Interviewer: The target is a PIN domain-containing protein from Bacillota.

Target sequence: MRILIDTNVIMDIIQRREPFFADSYQAFRKAIENDVECLISASAATDIFYILRKAFQSAQKAKDRIEQLSQLVTFADVQSVDIHTALMRSMPDFEDAVVDAVAERNGASYILTRNIKDFAGSSVPAITPTEFLKK

Starting binder: MLERDELAHARRVAARAANNGDDERTARLFELFGDDLIASFKDPERRREFQRLLAAFRRIARRR

All structures and binding changes discussed here are computed predictions, not measurements.

The first candidate is E6→V, in the binder's first helix. Is its predicted effect on affinity positive, negative, or null?

Designer: Strongly positive, so it becomes the current lead. The glutamate lay against target Y25 and R29, with a hydrogen bond to the former and a salt bridge to the latter. Valine keeps only the Y25 packing, while binder D5 takes over the bridge. A small nonpolar group may suit that ring better.

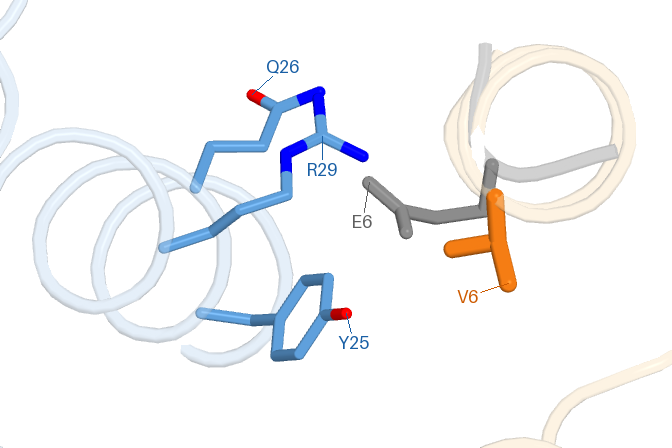
E6→V beside target Y25, Q26 and R29, with the old side chain gray, the new one orange and target residues blue. These views use one predicted model apiece and draw its polar contacts as dashes; the text counts only contacts that most of the models share.

Interviewer: Does L32→Q, in the second helix, tighten or loosen the modelled complex?

Designer: It loosens it greatly. Leucine nestles against target R65, Q68 and L69. With glutamine the binder cannot be placed reliably, so I can only infer that this patch needs nonpolar bulk.

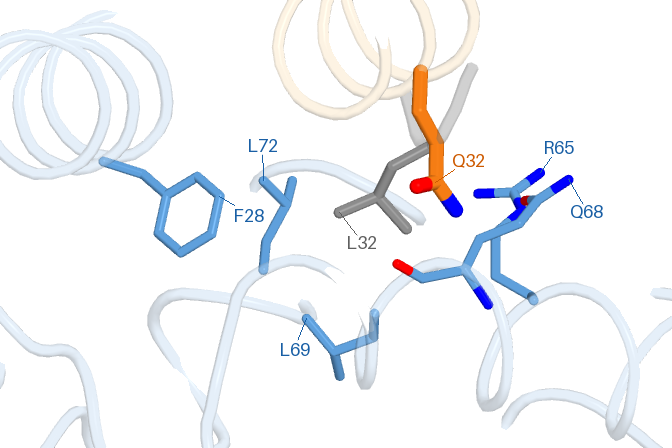
L32→Q laid onto the earlier design's pose, with target F28, R65, Q68, L69 and L72.

Interviewer: After R58→A, in the third helix, how does the binder compare with the current lead?

Designer: It is predicted to bind comparably, and R58 stays. Neither side chain makes lasting contact with the target, which probably explains the indifference.

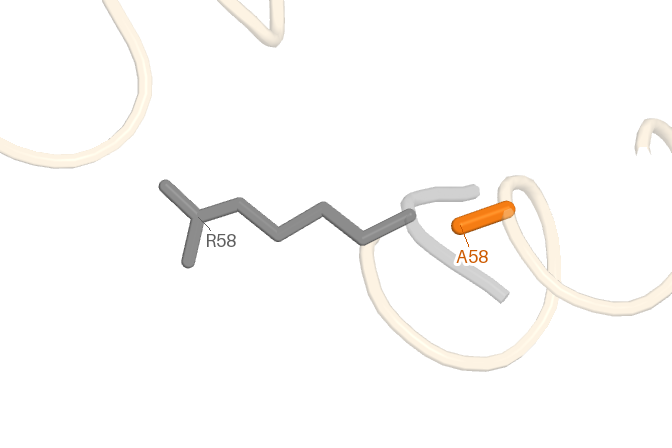
R58→A, with no target residue near enough to draw.

Interviewer: What is the effect of S40→A, in the second helix?

Designer: Negative for predicted affinity. Both serine and alanine rest against target F21, and binder E31 even gains contact with target Q68. The contacts don't explain this loss.

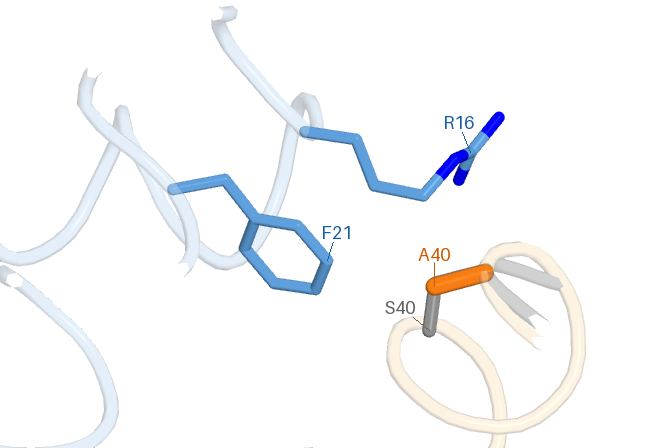
S40→A beside target R16 and F21.

Interviewer: Does L37→F, a turn earlier, tighten or loosen the complex?

Designer: The modelled complex is much looser. Leucine fits against target F21 and Y25, whereas phenylalanine leaves the binding arrangement uncertain. Its larger, rigid ring may not fit beside those aromatics.

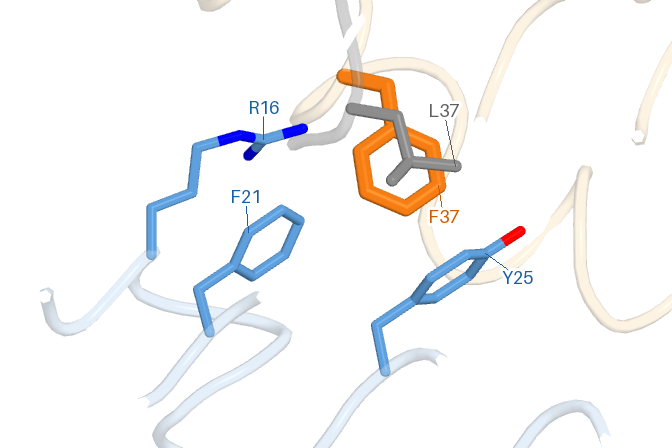
L37→F beside target R16, F21 and Y25.

Interviewer: How does the neighbouring substitution D36→Q compare with the current lead?

Designer: It is predicted to bind worse. Aspartate touches target I14 and forms salt bridges with R16 and R65. Glutamine contacts target I14, R16 and F21, but offers hydrogen bonds in place of the bridges, apparently too little compensation. Binder V6, L37 and S40 also lose packing.

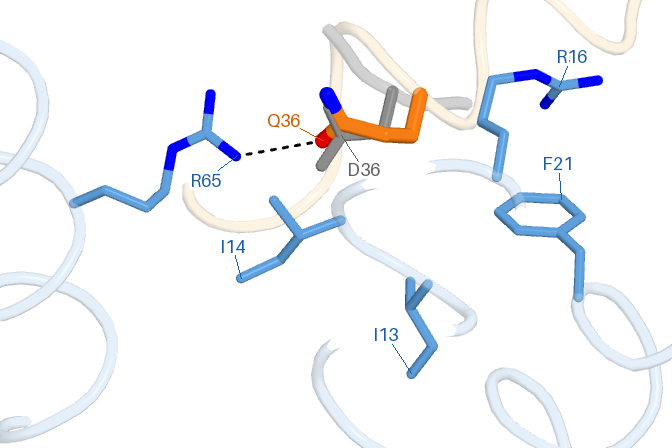
D36→Q among target I13, I14, R16, F21 and R65.

Interviewer: Is D5→K, in the first helix, positive, negative, or null for affinity?

Designer: Negative, by prediction. Aspartate hydrogen-bonds to target Q26 and pairs with R29, while lysine only grazes them. Binder L37 also loses touch with target F21. Putting a positive charge beside an arginine is the likely problem.

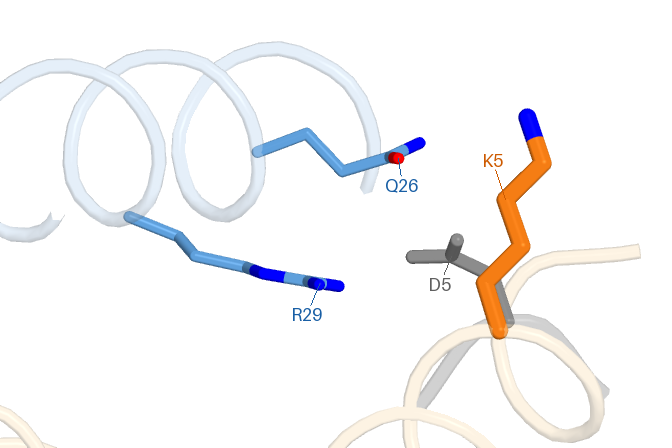
D5→K beside target Q26 and R29.

Interviewer: Back in the second helix, does D36→Y tighten or loosen the modelled complex?

Designer: It loosens it. Tyrosine lies against target I14, R16 and F21 and hydrogen-bonds to R65, but the aspartate's salt bridges go. Binder D35 now pairs with target R65, seemingly not enough when binder V6, F33 and S40 all give up contacts.

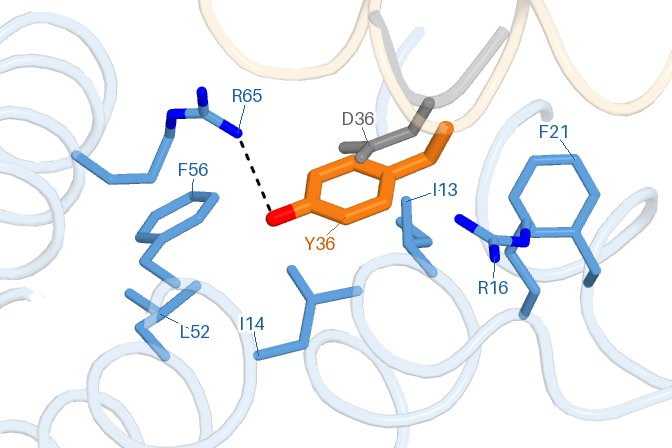
D36→Y with target residues including I14, R16, F21 and R65.

Interviewer: And how does D36→W compare with the current lead?

Designer: Its computed binding is comparable, so D36 stays. Tryptophan also forfeits the bridges, and some packing elsewhere is lost. However, it covers target I14, R16 and F21, reaches L52 and F56, and hydrogen-bonds to the I14 backbone. Binder D35 again pairs with target R65. The wider nonpolar reach may repay the lost charge pairing.

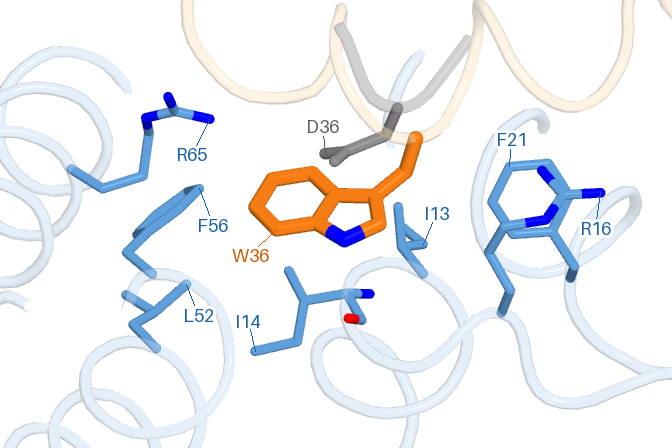
D36→W with target residues including I14, R16, F21, L52 and F56.

Interviewer: What effect does R25→M, earlier in that helix, have on affinity?

Designer: A negative one in the model. Arginine leans on target I32 and forms a salt bridge with target D35. Methionine meets target L72 instead, and binder L37 loses target F21. The charge pairing probably matters here.

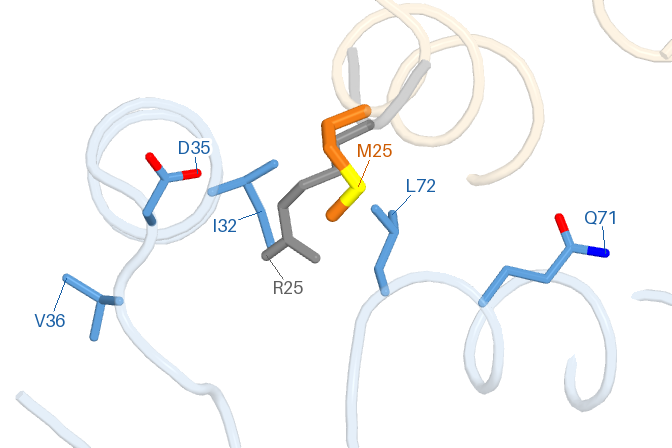
R25→M among target I32, D35, V36, Q71 and L72.

Interviewer: Does E31→V, also in the second helix, tighten or loosen things?

Designer: It tightens the modelled complex and joins V6 in the current lead. Glutamate only brushed target Q68 and Q71, whereas valine settles against Q68. Binder L32 gains target F28, though binder L29 loses target L72. A compact nonpolar group seems to sit better here.

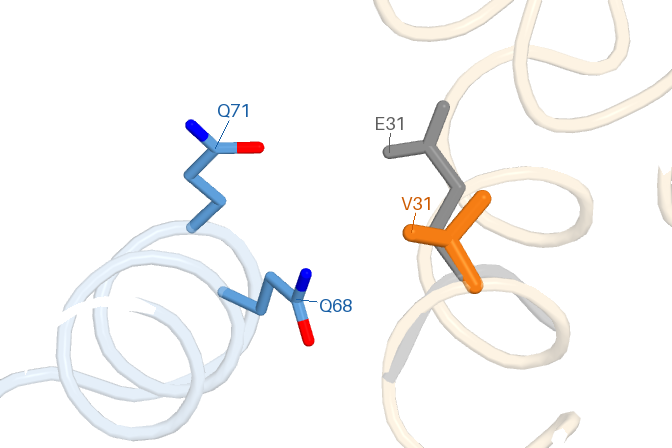
E31→V beside target Q68 and Q71.

Interviewer: Following R25→A, how does the binder compare with this new lead?

Designer: It is expected to bind worse. Arginine's packing and hydrogen bond with target I32 disappear, as does its bridge to target D35. Alanine scarcely reaches target I32 and L72. Together with methionine, this suggests the position needs charge as well as length.

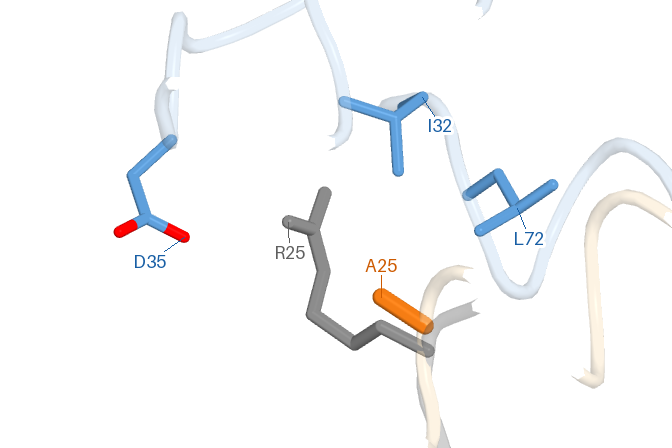
R25→A beside target I32, D35 and L72.

Interviewer: Is the predicted effect of L32→G positive, negative, or null?

Designer: Strongly negative. Leucine now contacts target F28, R65, Q68, L69 and L72. Glycine retains only a backbone hydrogen bond to R65, and binder R28 loses target Q71 and L72. As with glutamine, lost nonpolar packing is the likely cause, and glycine may also weaken the helix.

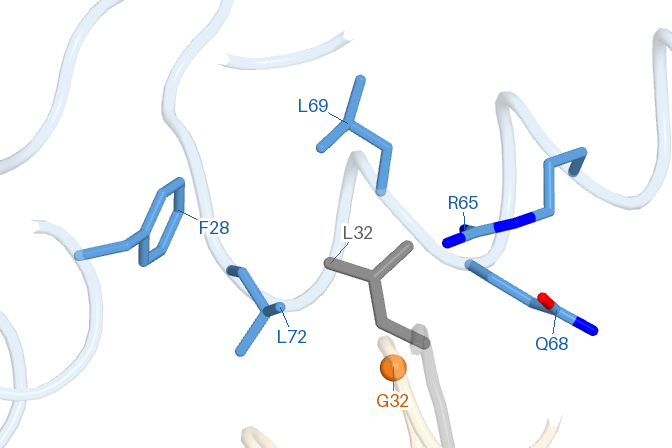
L32→G among target F28, R65, Q68, L69 and L72.

Interviewer: Does L2→Y, at the start of the first helix, tighten or loosen the complex?

Designer: It loosens it in the model. Leucine touches target F21, A22 and Q26, while tyrosine keeps F21 and A22 but misses Q26. The flat ring may match this surface less well.

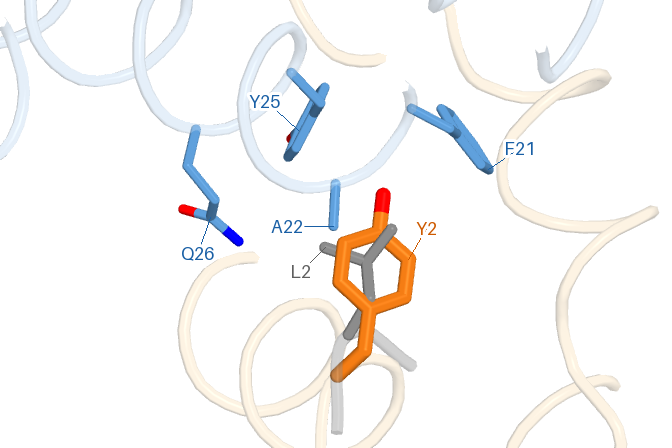
L2→Y beside target F21, A22, Y25 and Q26.

Interviewer: How does the V31→G candidate compare with the current lead?

Designer: Its predicted binding is worse. Valine's packing against target Q68 gives way to a backbone hydrogen bond. Binder R28 loses its hydrogen bond to target Q71, and binder L32 loses target F28. This supports the idea that side-chain packing here is useful.

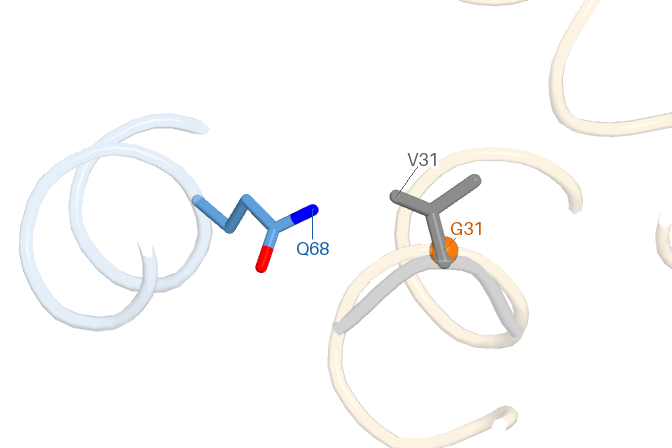
V31→G beside target Q68.

Interviewer: Next door, is F30→Y positive, negative, or null?

Designer: Essentially null for computed affinity, so F30 stays. Phenylalanine skims target Y25, and the added hydroxyl hydrogen-bonds to it. Among other shifts, binder H9 loses a hydrogen bond to target R29, so gains and losses may cancel.

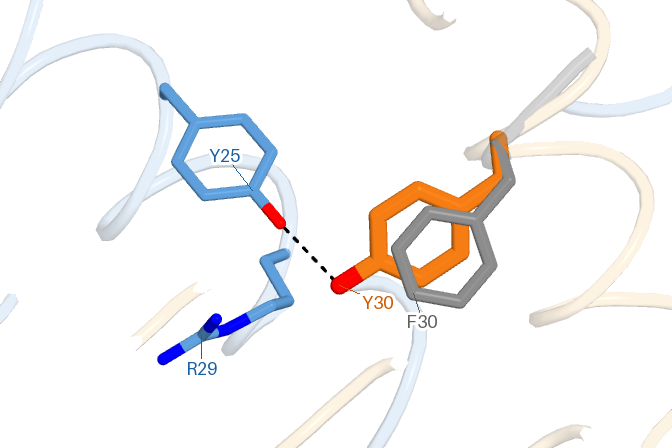
F30→Y beside target Y25 and R29.

Interviewer: Does F33→L, in the same helix, tighten or loosen the modelled complex?

Designer: It loosens it sharply. Phenylalanine sits among target I13, I14, Y25 and F28. The leucine candidate has no dependable placement, but I suspect this hydrophobic pocket needs the ring's size and shape.

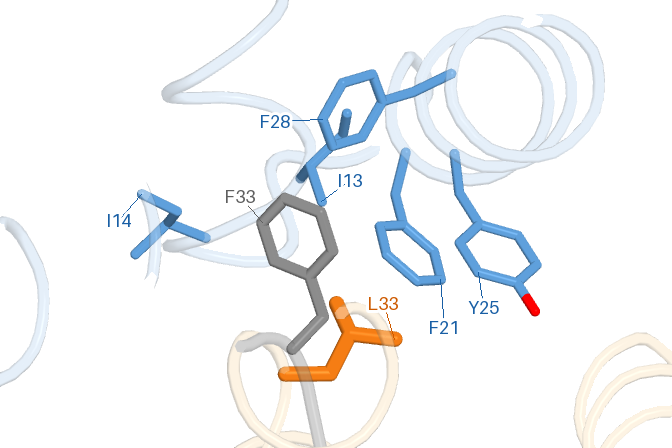
F33→L among target I13, I14, F21, Y25 and F28.

Interviewer: With T26→L, early in the second helix, how does the binder compare with the current lead?

Designer: It is predicted to bind better, and the substitution is kept. Threonine had no persistent contact in the lead, while leucine lies against target E33, plausibly along its nonpolar stem. Binder R12 also no longer sits close to the like-charged target R29, which may help.

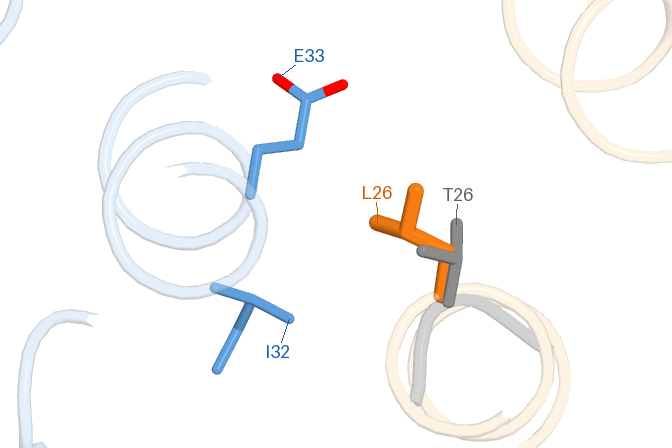
T26→L beside target I32 and E33.

Interviewer: Which design is best overall?

Designer: The one carrying E6→V, E31→V and T26→L. It is predicted to bind far better than the start, with a confidently modelled interface.

Its sequence: MLERDVLAHARRVAARAANNGDDERLARLFVLFGDDLIASFKDPERRREFQRLLAAFRRIARRR

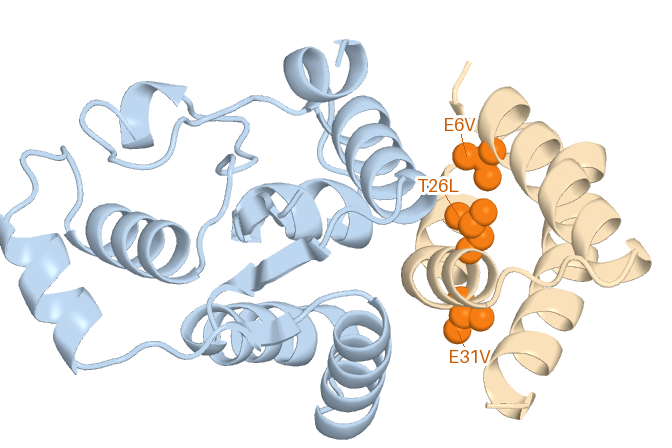
The whole final complex, with the target pale blue, the binder pale orange and side chains changed from the start as orange spheres.

Interviewer: What does this target want from a binder?

Designer: The predictions favor a hydrophobic core on the binder's second helix: leucine at 32 against target L69 and L72, phenylalanine at 33 among target I13, I14, Y25 and F28, and leucine at 37 against target F21 and Y25. Around it, they favor valine at binder positions 6 and 31, leucine at 2 and 26, and serine at 40.

They also favor complementary charges: binder D5 with target R29, binder R25 with target D35, and binder D36 with target R16 and R65. Of the replacements at 36, only tryptophan holds level.

The changes to avoid, by these predictions, are reversing those charges or removing them without compensation, placing glycine at 31 or 32, and above all altering the core's polarity or shape, where even exchanging leucine and phenylalanine is very costly.